# Single-residue replacements in a minibinder against a Fibrobacter DUF3791 protein

The target was a DUF3791 domain-containing protein from unclassified Fibrobacter.

Target sequence: MSIETEFAVCCLEEYKFVHKMTGAAVIELFKKYNVVDYLIRHYEALHTTSLAYCVEDVDQYLSNRKRVSDNP

Starting binder sequence: NEPLTLNDLEAFVLILAILSKKYREAKKEIRKGGKSKEAEKAREKARSYKEDMATILGIIAEDPEAAKYVLSEYSDELFSVIEILKEDD

The predicted pose of the binder on its target:
Amino acid sequence: MSIETEFAVCCLEEYKFVHKMTGAAVIELFKKYNVVDYLIRHYEALHTTSLAYCVEDVDQYLSNRKRVSDNP
Amino acid sequence: NEPLTLNDLEAFVLILAILSKKYREAKKEIRKGGKSKEAEKAREKARSYKEDMATILGIIAEDPEAAKYVLSEYSDELFSVIEILKEDD
């Protein structure tokens, strides 16, 4: 069990609480935009921060991905 | 939606294992704290972890090839999660 994946799960759960979303909605969102993979790759930079910062970082990442996806 | 890739399945199984671990940790905190703020936060977390385990199992179950692979390769992890989901809260 990797520490990076455990971090990603912690971020997913915090994302749910911050945004008042269902688990189903967040899991589908994270799958669609590969958020878990993103969090694993950026573990070293993010794990030293707060979970609140990590949720904000995920929102920025999603905004960037959606903008590219929606505006081809 | 899109078919689950092998990488998706490996990630989901890892997430399930972590969620089950965190669920058991939250249950221990609940038993220690009684009605404290820490115990109530742990109850909320346990409910959230359980919801997410159910969601992921549902996604896997909707894909017959994925379900077959996980049952074959990760039966212990799968049944551990099923036992948690069968518990009354």

All structures were computed rather than measured, so every effect on binding is a prediction.

## Design 1: I18V

Binder I18, in helix 1, lay against target M1, T5, E6 and V9. Its replacement with valine came out far ahead of the starting design in the prediction and became the baseline. V18 touched the same residues, so the contacts alone did not explain the gain. The shorter side chain may have fitted a tight space more comfortably.

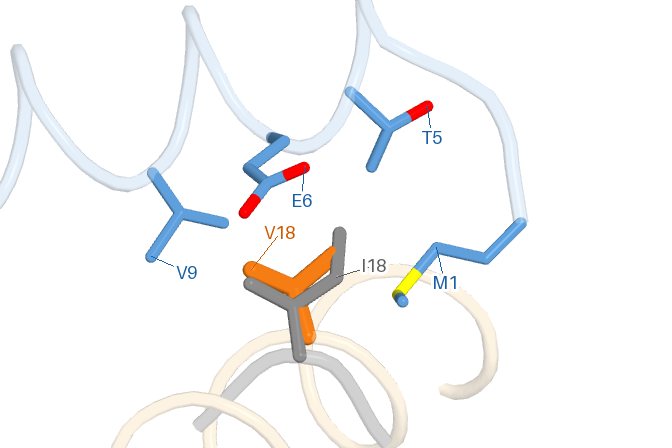
I18V, with the old side chain in gray, the new one in orange, and target M1, T5, E6 and V9 in blue. In every panel, a dashed line is a polar contact in that particular model; a bond that most other predictions lack is treated as absent in the text.

## Design 2: L71E

Binder L71, in helix 3, had no consistent contact with the target. Glutamate there left predicted binding about the same and was not kept. E71 did not engage the target either, which probably explained why the added charge mattered so little.

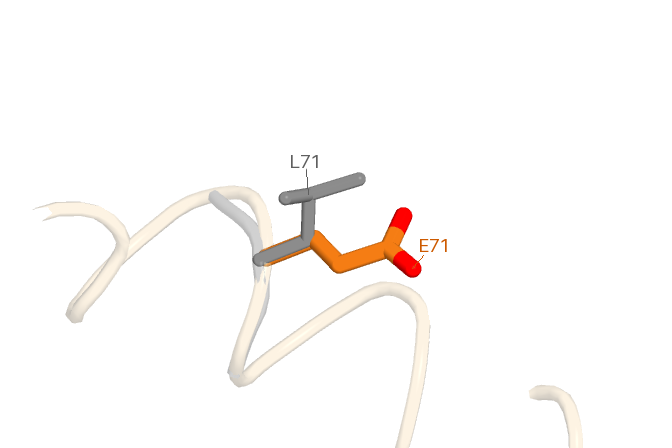
L71E, with no target residue near enough to be drawn.

## Design 3: V18Y

Tyrosine replaced binder V18, which rested on target M1, T5, E6 and V9. The design was a far poorer predicted binder, and valine stayed. Y18 reached only V9, and the binder shifted, losing the salt bridge from its K21 to target E6 while bringing its I59 against target K31. The ring was probably too bulky for this site.

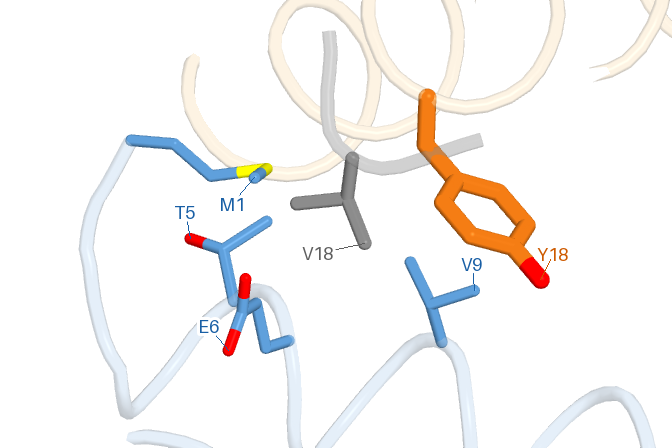
V18Y beside target M1, T5, E6 and V9.

## Design 4: D52E

Binder D52, in helix 2, touched target K16 and I27, forming a salt bridge with K16 near the like charge of target E13. The predicted effect of glutamate was negative, and it was dropped. E52 kept both charge interactions and reached target G23, but the binder moved. New polar contacts formed near its N-terminus, while its L19, K21 and S48 lost interactions with target V9, E6 and E13, respectively. Accommodating a longer acid may have displaced the helices.

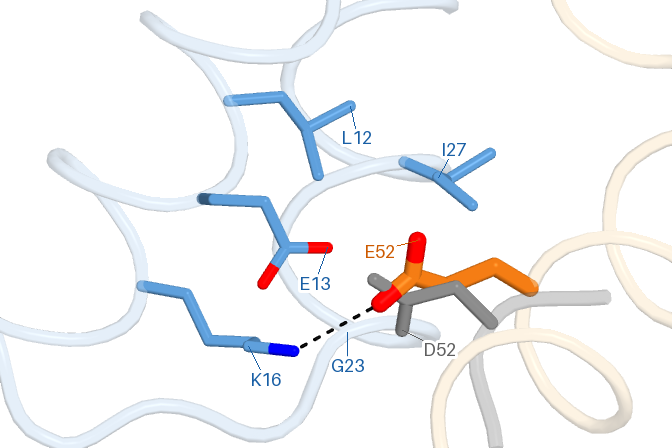
D52E among target L12, E13, K16, G23 and I27.

## Design 5: T55R

Binder T55, in helix 2, sat against target A24 and I27. With arginine there, the design was far less likely to bind, by the model, and was set aside. No reliable bound arrangement emerged, so new contacts could not be assigned. A long, charged side chain plausibly had no room against this nonpolar patch.

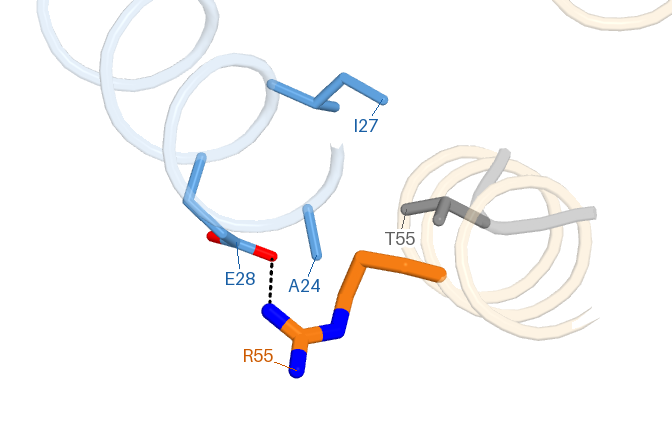
T55R with target A24, I27 and E28.

## Design 6: A11Q

Glutamine replaced binder A11, a helix 1 residue without a stable target contact. This design came out ahead in the prediction, and the baseline became A11Q/I18V. Q11 lay against target V36, which binder I15 now touched as well. The longer side chain probably spanned a gap that alanine could not.

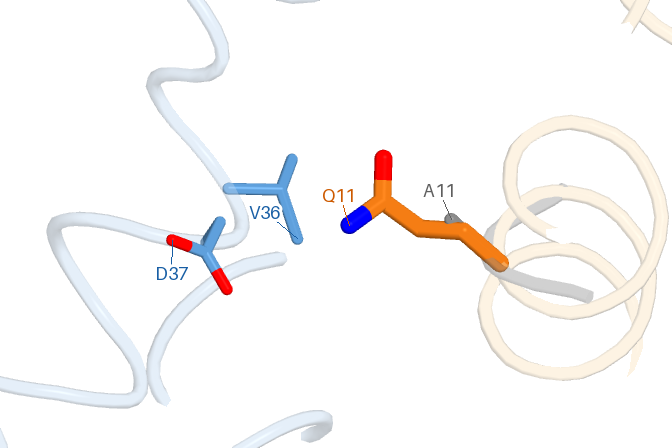
A11Q near target V36 and D37.

## Design 7: E51W

Binder E51, in helix 2, formed a salt bridge with target K16. Tryptophan in its place was expected to reduce affinity and was not adopted. W51 found no lasting partner, binder S48 lost its backbone hydrogen bond to K16, and binder I15 left target V36. The likely cost was giving up a charge pair for a ring that added no packing.

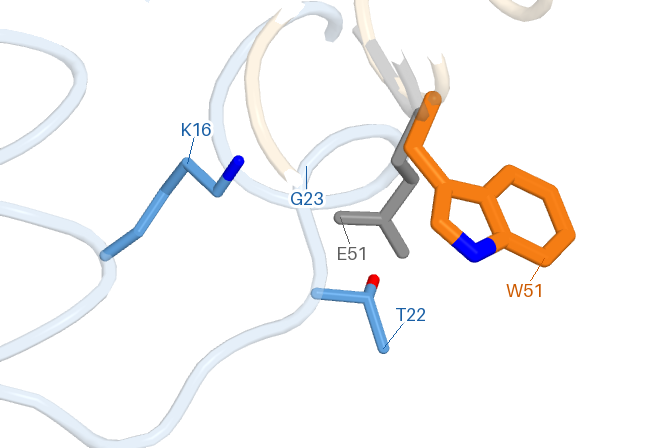
E51W with target K16, T22 and G23.

## Design 8: Y49R

Binder Y49, in helix 2, leaned on target E13. Arginine came out about level with the baseline in the prediction, so tyrosine remained. R49 kept the contact and added a salt bridge to E13. However, binder S48 lost its hydrogen bond to E13 and its backbone bond to target K16, and binder E51 lost its salt bridge to K16. The gain and losses may have cancelled.

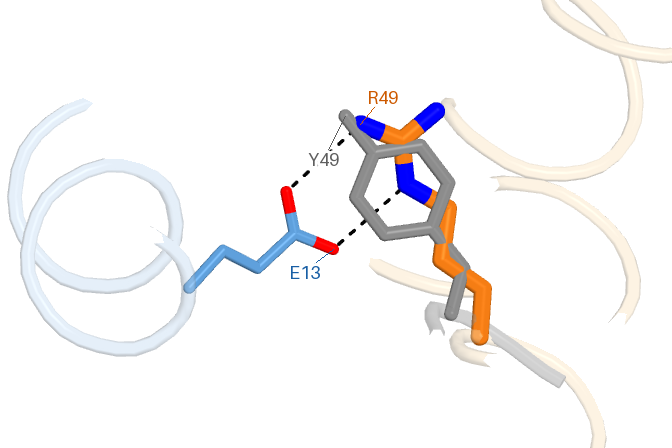
Y49R next to target E13.

## Design 9: Q11W

Tryptophan replaced binder Q11, which touched target V36. The result was a poorer predicted binder, and glutamine was retained. W11 spread over target F30, K31 and V36, but binder I15 lost its contact with V36. Despite its wider reach, the ring may have held the neighboring turn of helix 1 away from the target.

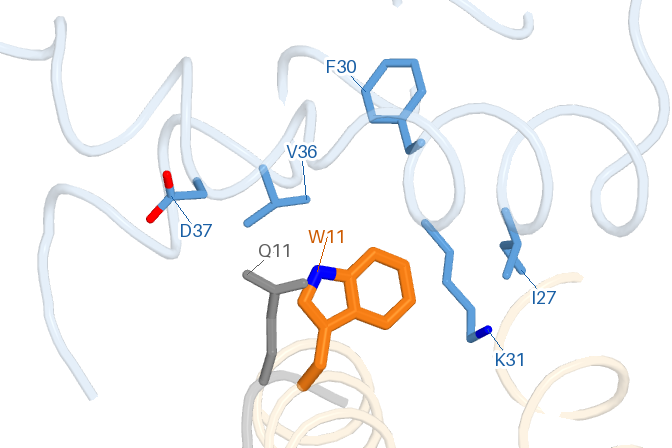
Q11W among target I27, F30, K31, V36 and D37.

## Design 10: K22R

In the baseline, binder K22 in helix 1 rested against target V9. The predicted effect of arginine was neutral, and it was not carried forward. R22 formed a salt bridge with target E6 in place of the V9 contact, apparently an even exchange.

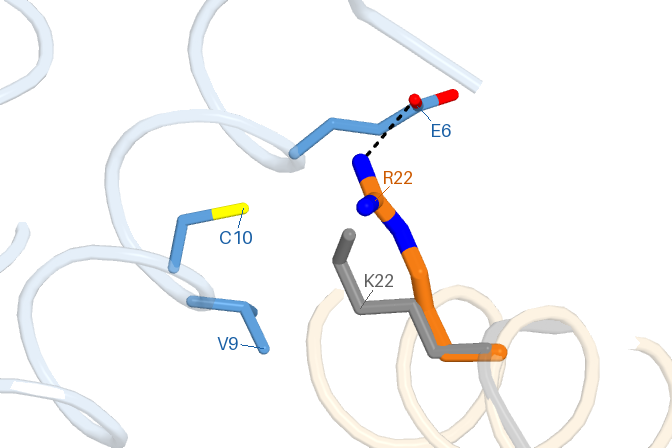
K22R with target E6, V9 and C10.

## Design 11: D8Y

Binder D8, in helix 1, only grazed target K31. With tyrosine, the design was about as likely to bind, by the model, and the baseline stood. Y8 lay along K31 and hydrogen-bonded to the backbone of target F30 and K31, while binder E51 gained a bond to the backbone of target G23. These additions may have only repaid the cost of removing water from the polar groups.

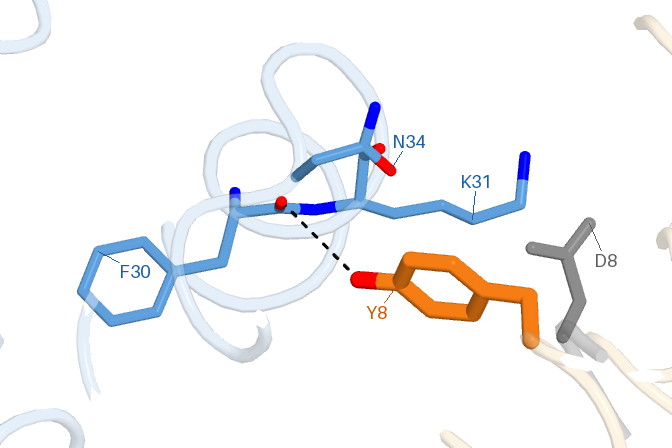
D8Y near target F30, K31 and N34.

## Design 12: D8E

Binder D8, with its marginal contact to target K31, was next changed to glutamate. Expected affinity was essentially unchanged, and aspartate stayed. E8 merely brushed target K31 and N34, consistent with a peripheral position. Elsewhere, binder E51 gained a hydrogen bond to the target G23 backbone, and binder Q11 lost contact with target V36.

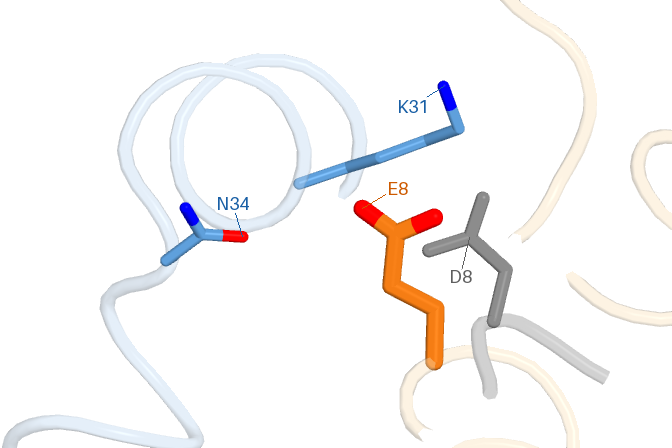
D8E near target K31 and N34.

## Design 13: Q11H

Histidine took the place of binder Q11, which lay against target V36. The design came out behind in the prediction and was discarded. H11 touched target D37 instead, and binder I15 lost V36, although binder D8 settled against target K31. As with tryptophan, a rigid ring seemed to suit this site less well than flexible glutamine.

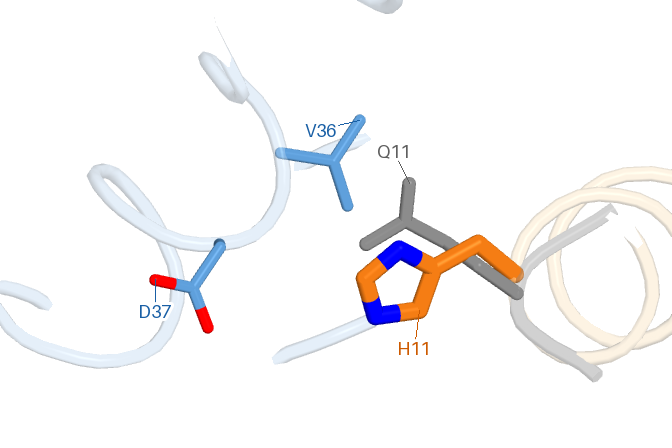
Q11H beside target V36 and D37.

## Design 14: S48T

Binder S48, in helix 2, hydrogen-bonded to target E13 and K16 and also made a backbone hydrogen bond to K16. Threonine was expected to reduce affinity sharply, so serine was kept. T48 retained a hydroxyl but scarcely reached either residue. The salt bridge from binder E51 to K16 also disappeared, as did the contact of binder I15 with target V36. The added methyl group probably crowded a closely fitted polar cluster.

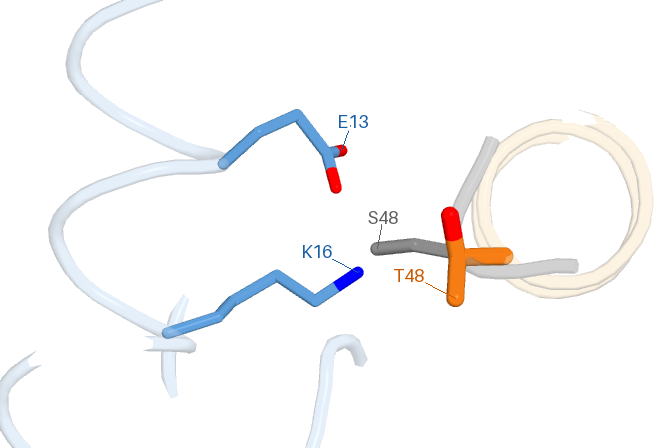
S48T with target E13 and K16.

## Design 15: D52F

Phenylalanine replaced binder D52, which paired with target K16, touched target I27 and lay near the negative charge of target E13. Predicted binding was comparable, and the baseline did not change. F52 nestled among target L12, E13, K16, G23 and I27. Binder Y49, E51 and I59 gained contacts, whereas binder S48 lost part of its hydrogen bonding. Broader packing and relief of charge repulsion may have offset the lost polar interactions.

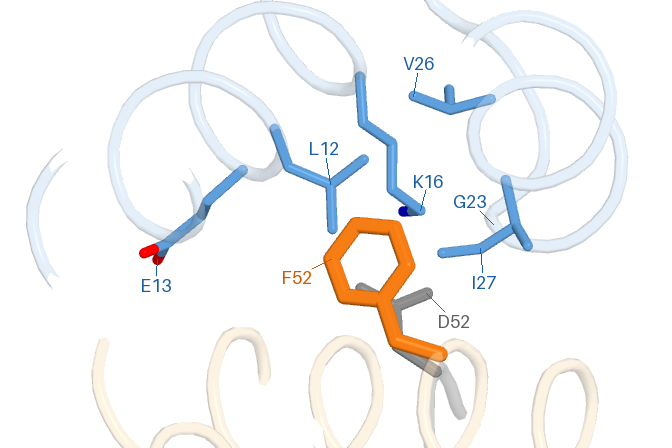
D52F among target L12, E13, K16, G23, V26 and I27.

## Design 16: T55A

Binder T55, resting on target A24 and I27, was shortened to alanine. This gave a better predicted binder, and the baseline became A11Q/I18V/T55A. A55 kept both contacts. Binder E51 now lay against target T22 and G23 and hydrogen-bonded to the G23 backbone, while binder D52 no longer touched I27. The smaller residue probably let helix 2 approach this patch more closely, in keeping with the arginine result.

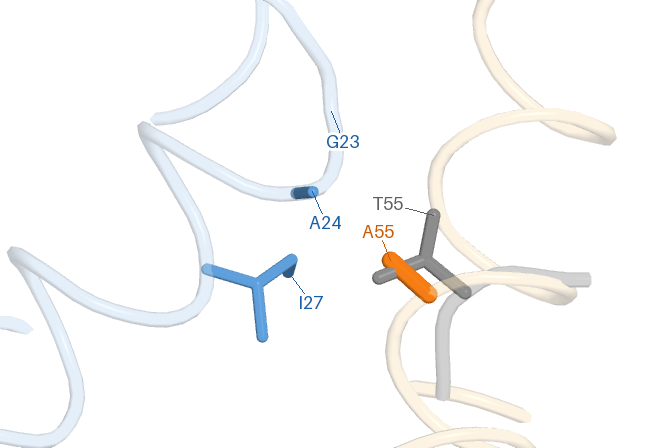
T55A with target G23, A24 and I27.

## Design 17: E51D

Binder E51 paired with target K16, touched target T22 and G23, and bonded to the G23 backbone. Aspartate made no appreciable difference to the prediction and was not adopted. D51 gave up the packing but preserved the salt bridge and hydrogen bond, suggesting that the carboxylate mattered more than side-chain length.

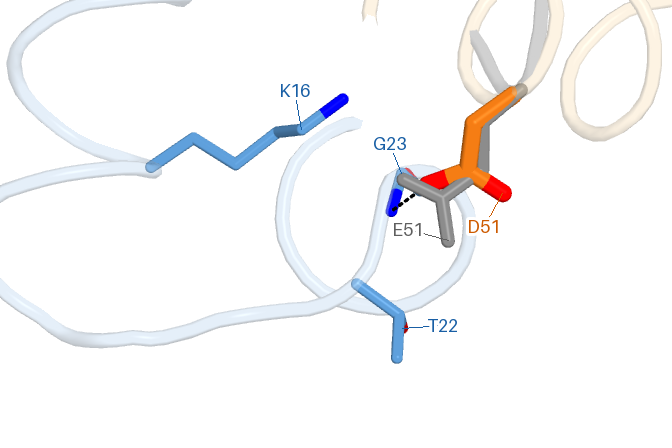
E51D beside target K16, T22 and G23.

## Design 18: L71E

Binder L71, still without a persistent target contact, was replaced with glutamate on the updated baseline. The predicted effect was again neutral, and leucine remained. E71 found no regular partner, as would be expected of a position outside the interface.

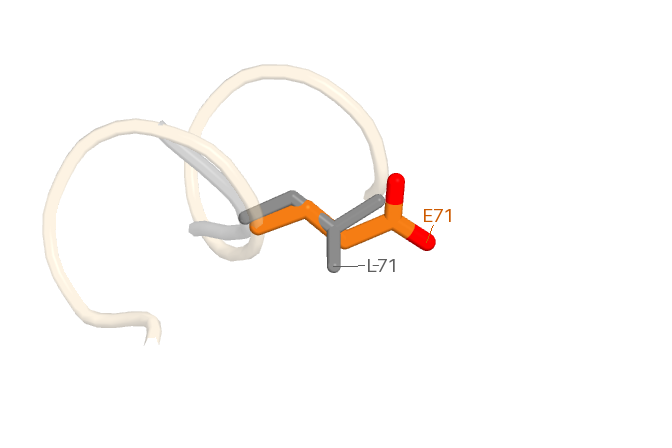
L71E, with no target residue within drawing distance.

## Design 19: D52V

Valine replaced binder D52, which lay against target K16 and formed a salt bridge with it, close to target E13. The design roughly tied with the baseline in the prediction and was not kept. V52 touched target L12, K16 and I27, and binder A55 and I59 reached target G23 and I27, respectively. Binder I15 lost target V36, and binder S48 lost its backbone bond to K16. As with phenylalanine, nonpolar packing appeared to substitute for the charge pair.

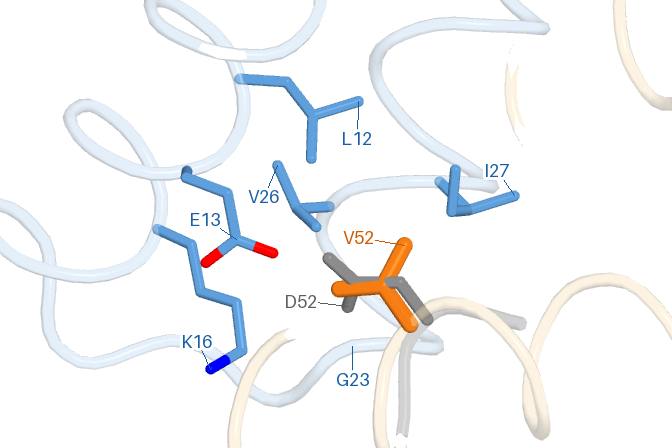
D52V among target L12, E13, K16, G23, V26 and I27.

## A11Q/I18V/T55A and the target's preferences

The best design overall was design 16, carrying A11Q/I18V/T55A. It was a far better predicted binder than the starting design, and its interface was modeled with confidence.

Final binder sequence: NEPLTLNDLEQFVLILAVLSKKYREAKKEIRKGGKSKEAEKAREKARSYKEDMAAILGIIAEDPEAAKYVLSEYSDELFSVIEILKEDD

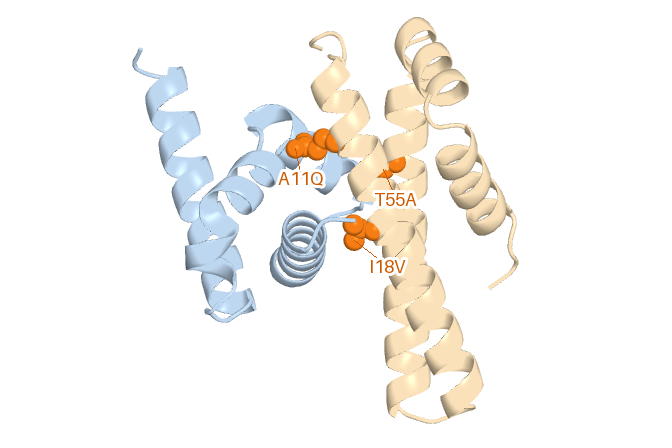
The whole final complex, with the target in pale blue, the binder in pale orange and the side chains of A11Q/I18V/T55A as orange spheres.

The predictions favored close fit over added bulk. On binder helix 1, I15, V18, L19 and K22 gathered around target V9, F12 covered target I27 and K31, and K21 paired with target E6. Of the residues tried, compact valine did best at binder position 18, and flexible glutamine did best at position 11, facing target V36.

On binder helix 2, the predictions favored serine at 48 for hydrogen bonds to target E13 and K16, an acid of either length at 51 for K16, and alanine at 55 against target A24 and I27, alongside binder I56. Position 52 accepted aspartate, valine or phenylalanine about equally. The replacements tried at binder positions 8, 22, 49 and 71 offered no predicted advantage, even when they added salt bridges or hydrogen bonds.

By the model, the replacements most to be avoided were those that enlarged the binder at its apparently tight sites: tyrosine at 18, arginine at 55 and even threonine at 48. Rings at 11, tryptophan at 51 and glutamate at 52 carried smaller but clear predicted costs.